# Mutating a minibinder against the Anayavirus minor tail protein

The target was the minor tail protein of Anayavirus, possibly a single domain of it.

Target sequence: MTPTAGRIVQFVPPNVSAADAEAEARPALITDVLSASTGLVSLCVFTTTGFAWPQEVAHADTPTPGCWNWPPRV

Starting binder sequence: SDEAFDEALLEFLYDFLKGQGDPEEAFKKLAESAPNPKVREIFSKAYERVKNNGLTPEEIKEIFKEALKEIANN

Here is the predicted structure of the unmutated complex.
Amino acid sequence: MTPTAGRIVQFVPPNVSAADAEAEARPALITDVLSASTGLVSLCVFTTTGFAWPQEVAHADTPTPGCWNWPPRV
Amino acid sequence: SDEAFDEALLEFLYDFLKGQGDPEEAFKKLAESAPNPKVREIFSKAYERVKNNGLTPEEIKEIFKEALKEIANN
């Protein structure tokens, strides 16, 4: 699926273990698509202390530290 | 569906905005901190619509949803 600005996705903090990735995933907003073909984006991540703005974030198919993923579908 | 998914995430993000001190302050923080100038403009408009207007939670959620759509329509 091609990323587009304005979509709500998940982002996993880079400092968590892979085993904790699913539990640590946070909601994030795609603010810019840097490469649609590779899934490279900029995000606004909603954290407990405010907003973070990670840049050049890579796509992963599942919750993965330091990456964004599409939320699970119903 | 994708729409049902988006609505659930919107409810979560609204509750997050309330946690930032209130939705007005959250929109202000978004408008002041976003690195993308179009995102700053969109959230600045949202802030002005909410600021001092005594809106209901439903009205504020609609304003946020409209901001997300504007980001998508770049």

All structures and binding effects below were computed, not measured.

## Round 1: Ile71Leu

Binder Ile71, in helix 4, rested against target Ala5 and Gly6. Binding was computed to be tighter with Ile71Leu, and this became the parent sequence. Leucine kept those neighbours and also reached target Leu29, probably because branching farther from the backbone suited the site. Elsewhere, binder Leu9, Leu17 and Val39 picked up target Pro71, Phe46 and Trp53, respectively.

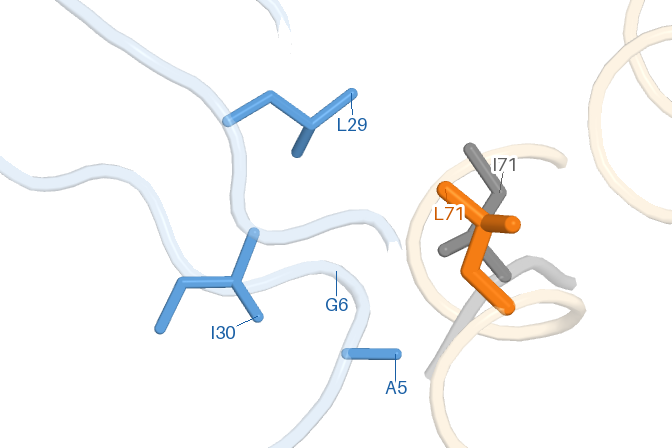
Ile71Leu, with the old side chain in gray, the new one in orange, and target Ala5, Gly6, Leu29 and Ile30 in blue. Here and below, any dashes link polar atoms that lie close in one sampled model; the text counts only contacts that most of the models share.

## Round 2: Phe12Ile and Gln20Met

In binder helix 1, Phe12 lay against target Pro27, while Gln20 only grazed target Thr47, Thr48 and Gly50. Carrying both mutations, the design was predicted to be a far stronger binder than the parent sequence, and replaced it.

Ile12 stayed on target Pro27, now joined by binder Phe16, and Met20 settled against target Gly50 and Phe51. Binder Ser33 and Phe43 lost their packing on target Trp53 and Leu29, and binder Ala72 lost a backbone hydrogen bond to target Ala5. Placing a flexible, nonpolar methionine beside an aromatic ring may have outweighed these losses, but neither mutation was tested alone.

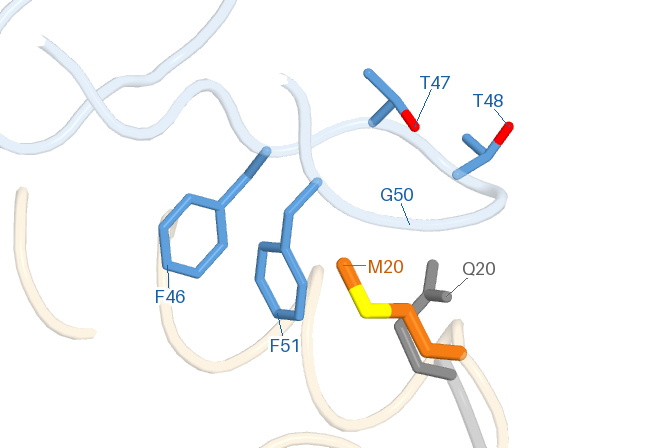
Gln20Met beside target Phe46, Thr47, Thr48, Gly50 and Phe51.

## Round 3: Asp2Glu and Leu10Ala

Binder Asp2 formed a salt bridge with target Arg73, and Leu10, also in helix 1, brushed target Ile8. The predicted change in binding was a large decrease, so the pair was dropped. Glu2 kept the salt bridge and Ala10 remained marginal, but binder Phe5 came off target Pro71 and Pro72, and binder Phe64 off target Phe46. Either mutation might have shifted how the helices sat.

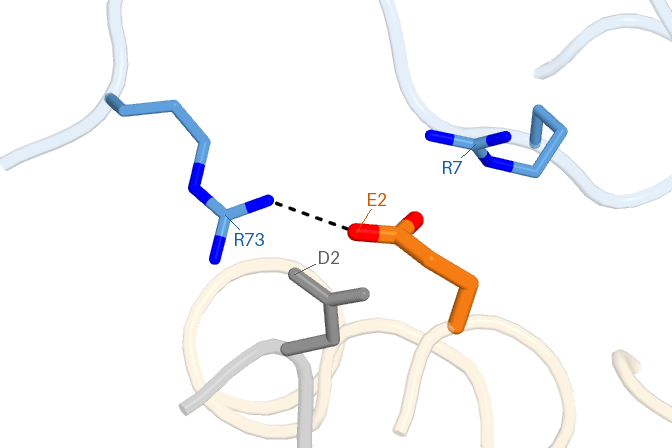
Asp2Glu near target Arg7 and Arg73, with the old binder superimposed on the new pose.

## Round 4: Ile12Pro and Leu68Ser

Binder Ile12 touched target Pro27, and Leu68 in helix 4 covered target Ile8 and Leu29. After these mutations, the binder was expected to hold on far more loosely than the parent sequence, which was retained.

Pro12 made no stable contact, and Ser68 moved to target Gly6, hydrogen bonding to its backbone. The start of helix 1 gained contacts, including a salt bridge from Asp2 to target Arg7, while binder Leu17 and Lys29 lost target Phe46 and Phe51, respectively. A proline-distorted helix, lost hydrophobic cover, or both could explain the result.

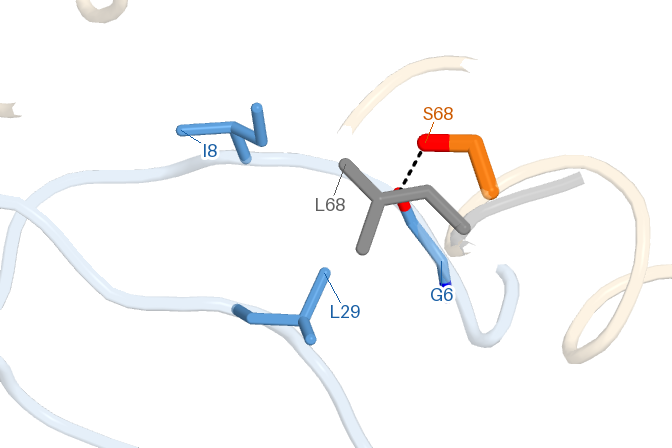
Leu68Ser with target Gly6, Ile8 and Leu29.

## Round 5: Phe5Arg and Leu71Ser

Binder Phe5, in helix 1, lay across target Pro71, Pro72 and Arg73, while binder Leu71 sat on target Ala5, Gly6 and Leu29. With both mutated, the design was predicted to bind far less readily and was discarded. It could not be placed reliably on the target, so its contacts were unknown. Turning two separate nonpolar contacts polar probably cost too much packing.

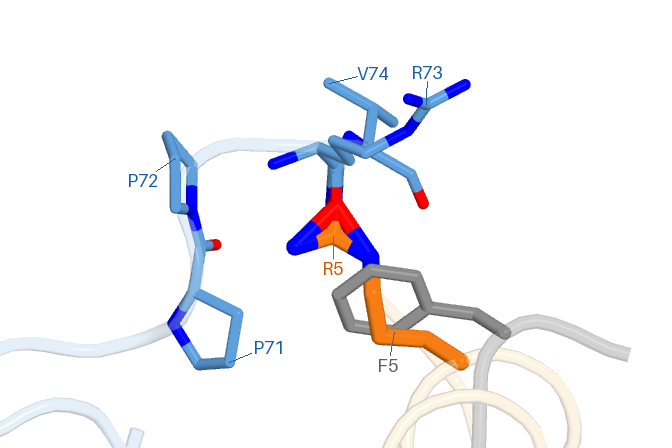
Phe5Arg beside target Pro71, Pro72, Arg73 and Val74.

## Round 6: Asp2Met and Leu71Ala

These mutations replaced the binder's salt-bridge partner for target Arg73 and its leucine on target Ala5, Gly6 and Leu29. Computed binding was far weaker, and neither was kept. No trustworthy bound structure emerged. Methionine cannot form a salt bridge and alanine has little of leucine's reach, so either could have contributed.

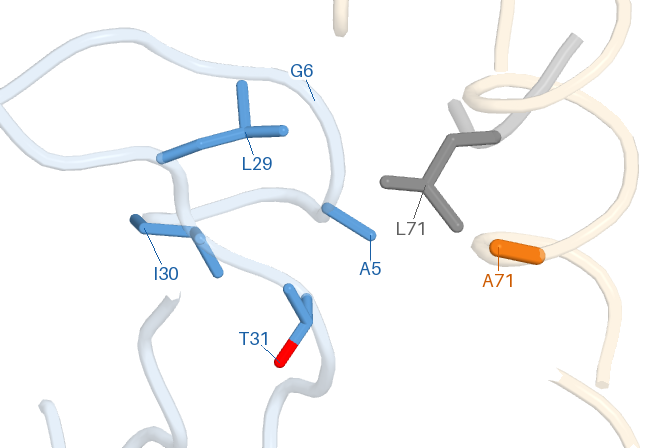
Leu71Ala with target Ala5, Gly6, Leu29, Ile30 and Thr31.

## Round 7: Leu17Tyr and Ser33Arg

Binder Leu17, in helix 1, contacted target Phe46 and Phe51, and Ser33, in helix 2, skimmed target Trp53. Carrying this pair, the design was predicted to be a far weaker binder than the parent sequence, which stayed. Its position on the target was uncertain. Both new residues were larger and may have crowded the target's aromatic patch.

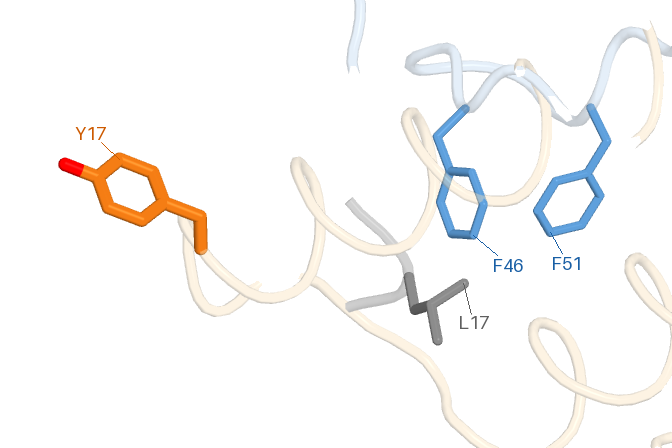
Leu17Tyr near target Phe46 and Phe51, with the variant superimposed on the earlier design's pose.

## Round 8: Phe5Arg

This time only binder Phe5, the ring on target Pro71, Pro72 and Arg73, was mutated. The modelled effect on binding was a decrease, and the mutation was rejected. Arg5 touched target Val74 instead and sat close to target Arg7. Lost packing on the prolines and repulsion between positive charges were the likely costs. The larger drop in round 5 suggested that Leu71Ser had added harm there.

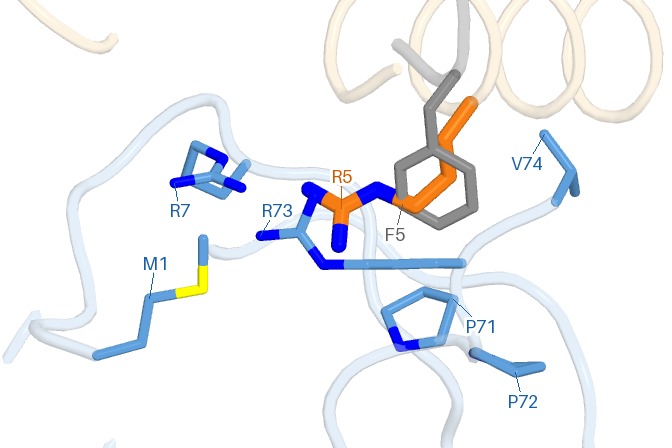
Phe5Arg among target Met1, Arg7, Pro71, Pro72, Arg73 and Val74.

## Round 9: Ser33Asn

Binder Ser33 lay at the fringe of target Trp53. After Ser33Asn, the binder was expected to hold on about as tightly as the parent sequence, which was kept. Asn33 was just as peripheral, which probably explained the tolerance. Binder Ala26 gained contact with target Phe51, while binder Val39 lost target Trp53.

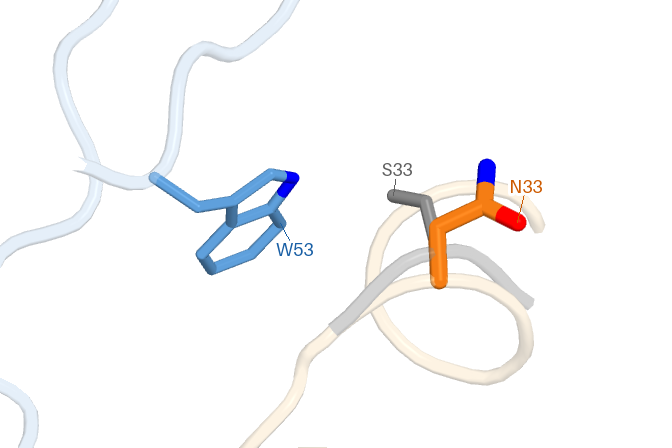
Ser33Asn next to target Trp53.

## Round 10: Phe5Lys and Val39Ser

Binder Phe5 covered target Pro71 through Arg73, and Val39, in helix 3, met target Thr31 and Trp53. With these mutations, the design was predicted to bind far less readily and was set aside. Lys5 only grazed target Pro71, and Ser39 hardly reached target Thr31. Binder Ser33 gained packing and a backbone hydrogen bond with target Trp53, apparently too little to offset the lost nonpolar contacts.

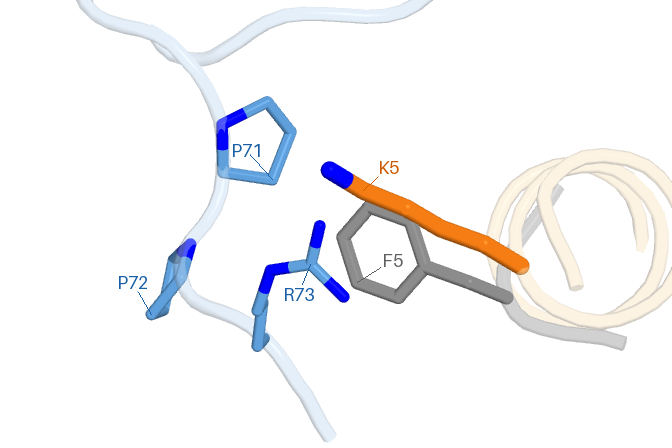
Phe5Lys with target Pro71, Pro72 and Arg73.

## Round 11: Phe5Met and Gly19Arg

Binder Phe5, on target Pro71 through Arg73, was mutated along with Gly19, which scarcely reached target Thr48 from farther along helix 1. The computation gave weaker binding, so the parent sequence stood. Met5 retained only target Arg73 and Arg19 stayed marginal, although binder Phe16 gained target Thr48. The prolines may prefer a flat ring to a flexible nonpolar chain, but Gly19Arg could also have contributed.

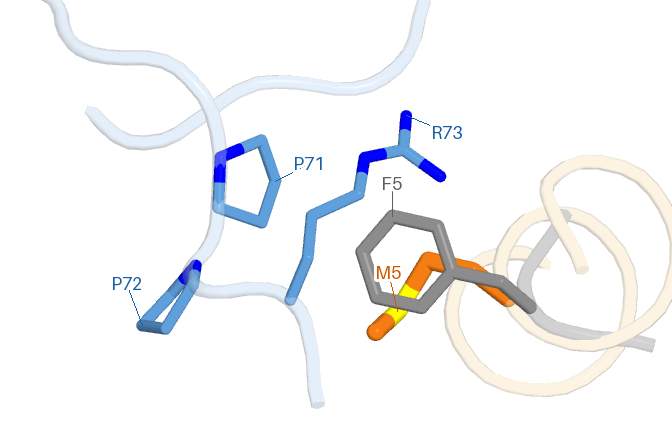
Phe5Met with target Pro71, Pro72 and Arg73.

## Round 12: Leu71Phe

Binder Leu71 occupied the site formed by target Ala5, Gly6 and Leu29. Carrying Leu71Phe, the design was modelled as a weaker binder than the parent sequence and was not kept. Phenylalanine touched the same residues, and binder Phe43 regained target Leu29, so the contacts did not explain the drop. The rigid ring may simply have fitted less well.

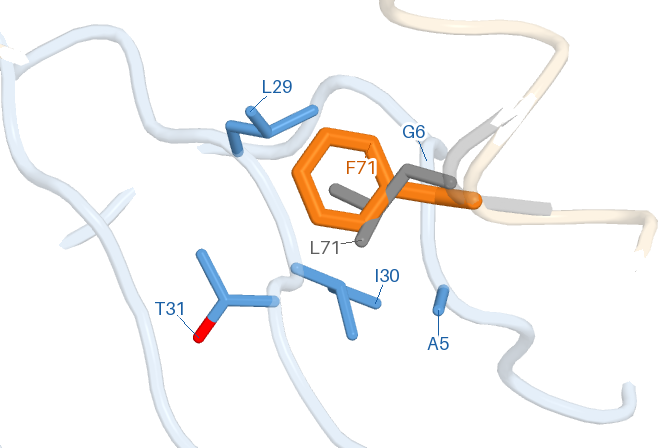
Leu71Phe beside target Ala5, Gly6, Leu29, Ile30 and Thr31.

## Round 13: Phe64Ala

Binder Phe64, in helix 4, leaned on target Phe46. The predicted change in binding was a large decrease, so phenylalanine stayed. Ala64 had no lasting target contact, and binder Phe5, Leu13 and Leu17 lost target Pro72, Pro27 and Phe46, respectively, though binder Phe43 gained target Leu29. The spread of losses suggested that the ring also helped hold helix 1 in place.

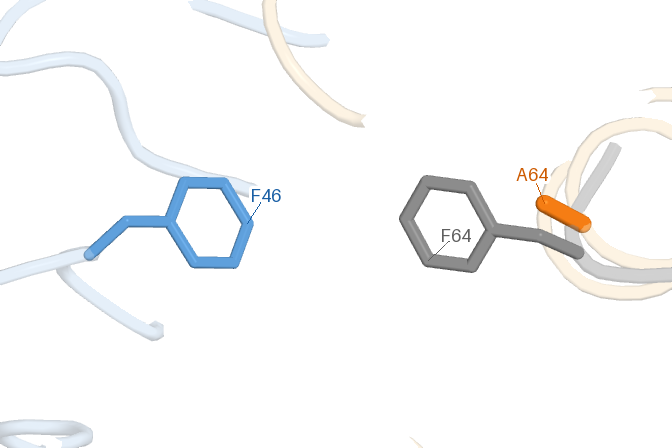
Phe64Ala opposite target Phe46.

## Round 14: Phe16Tyr and Ser33Thr

Binder Phe16, in helix 1, nestled against target Pro27, Phe46 and Thr47, while Ser33 lightly touched target Trp53. After both mutations, the binder was expected to hold on more tightly than the parent sequence, and took its place.

Both new residues kept their predecessors' contacts, and binder Val39 lost target Trp53, so the contacts offered no clear explanation. Tyrosine's hydroxyl may have suited the polar edge near target Thr47, or threonine's extra methyl may have helped locally.

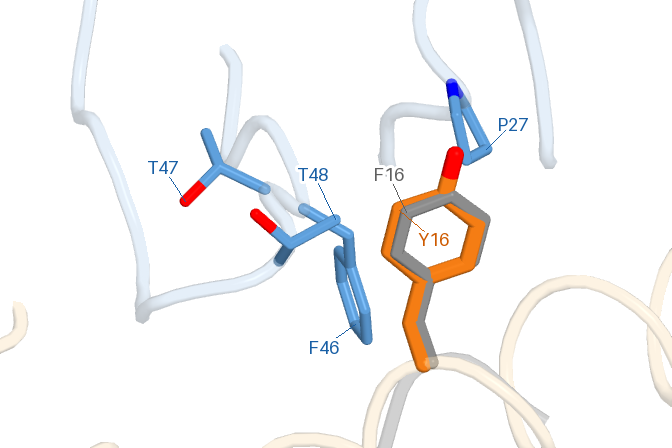
Phe16Tyr with target Pro27, Phe46, Thr47 and Thr48.

## Round 15: Ala34Trp

Binder Ala34, in the loop after helix 2, sat against target Trp53. With Ala34Trp, the design was predicted to bind far less readily, and alanine was retained. No reliable bound arrangement was found. Most likely, a space that suited a methyl group could not take an indole ring.

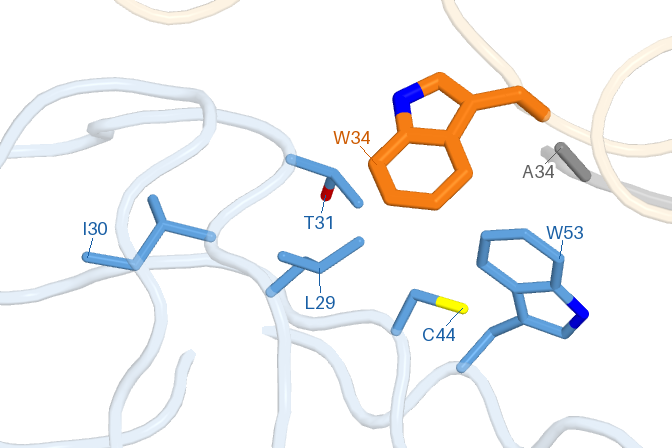
Ala34Trp among target Leu29, Ile30, Thr31, Cys44 and Trp53.

## Round 16: Ala8Arg

Binder Ala8, in helix 1, had no consistent contact with the target. Computed binding was essentially unaltered by Ala8Arg, which was not carried forward. Arginine only brushed target Val74, so it probably remained mostly in solvent.

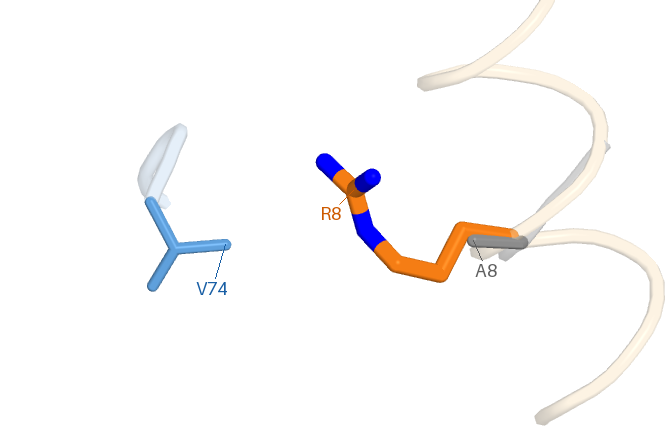
Ala8Arg near target Val74.

## Round 17: Pro35Glu and Leu71Val

Binder loop residue Pro35 rested on target Trp53, and binder Leu71 on target Ala5, Gly6 and Leu29. Carrying both mutations, the design was predicted to be a far weaker binder than the parent sequence and was dropped. Its placement was too uncertain to assign contacts. Glutamate may have loosened the loop and valine may have lacked reach, but their effects could not be separated.

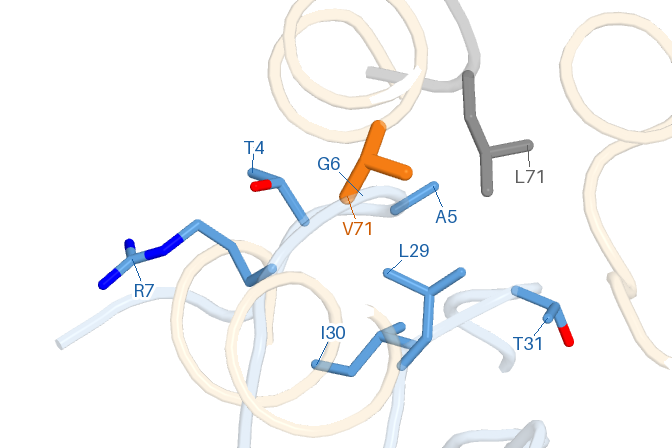
Leu71Val near target Ala5, Gly6 and Leu29, with the variant superimposed on the earlier design's pose.

## Round 18: Leu17Ile and Thr56Ser

Binder Leu17 bridged target Phe46 and Phe51, whereas Thr56, in a binder loop, made no regular target contact. Essentially no change in binding was predicted, and the parent sequence stayed. Ile17 kept only target Phe46, and Ser56 remained uninvolved. Binder Thr33 gained a hydrogen bond to target Trp53 and binder Val39 returned to that ring, perhaps offsetting the loss.

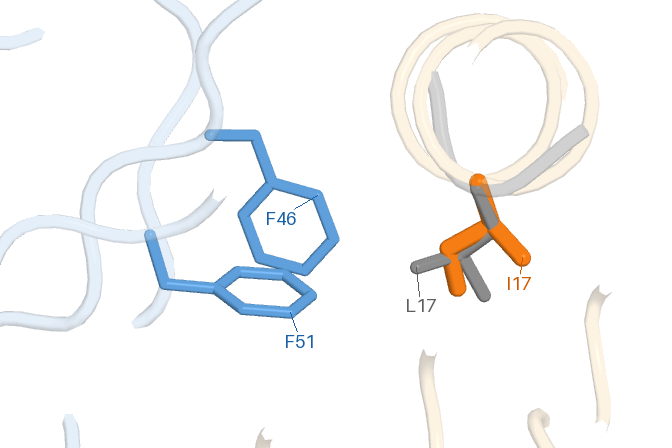
Leu17Ile with target Phe46 and Phe51.

## The final design and what the predictions favored

The best design came from round 14 and carried Phe12Ile, Phe16Tyr, Gln20Met, Ser33Thr and Ile71Leu. It was predicted to bind far better than the starting design, with a confidently modelled interface.

Final binder sequence: SDEAFDEALLEILYDYLKGMGDPEEAFKKLAETAPNPKVREIFSKAYERVKNNGLTPEEIKEIFKEALKELANN

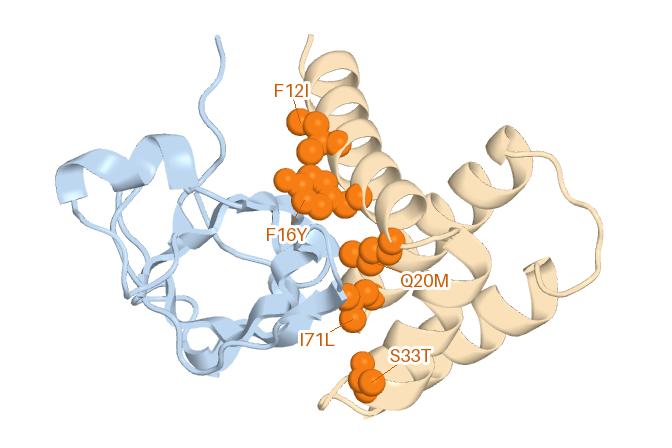
The final complex, with the target in pale blue, the binder in pale orange and side chains that differ from the start as orange spheres.

The predictions favored a broad, closely fitted hydrophobic face. Binder Leu9, Ile12, Leu13 and Tyr16 covered target Ile8 and Pro27, while binder Leu17, Met20 and Phe64 gathered around target Phe46. Position 64 needed more bulk than alanine, and position 17 tolerated isoleucine. Binder Lys29, Leu30, Ala34 and Pro35 lined target Phe51 and Trp53, with a small residue preferred at 34.

Against the target's prolines, phenylalanine at binder position 5 did best. Around target Leu29, the favored design had leucines at 68 and 71, and leucine at 71 beat both isoleucine and phenylalanine. Binder Val39 sat on target Thr31, and polar links ran from binder Asp2 to target Arg73 and from binder Asn36 to target Thr31 and Asp32.

The predictions argued against positive charge at binder position 5, a large ring at 34 or 71, and removing the ring at 64. Less certainly, since the mutations came in pairs, they also disfavored proline within helix 1, enlarging 17 and 33 together, and small or polar replacements at 10, 39, 68 and 71.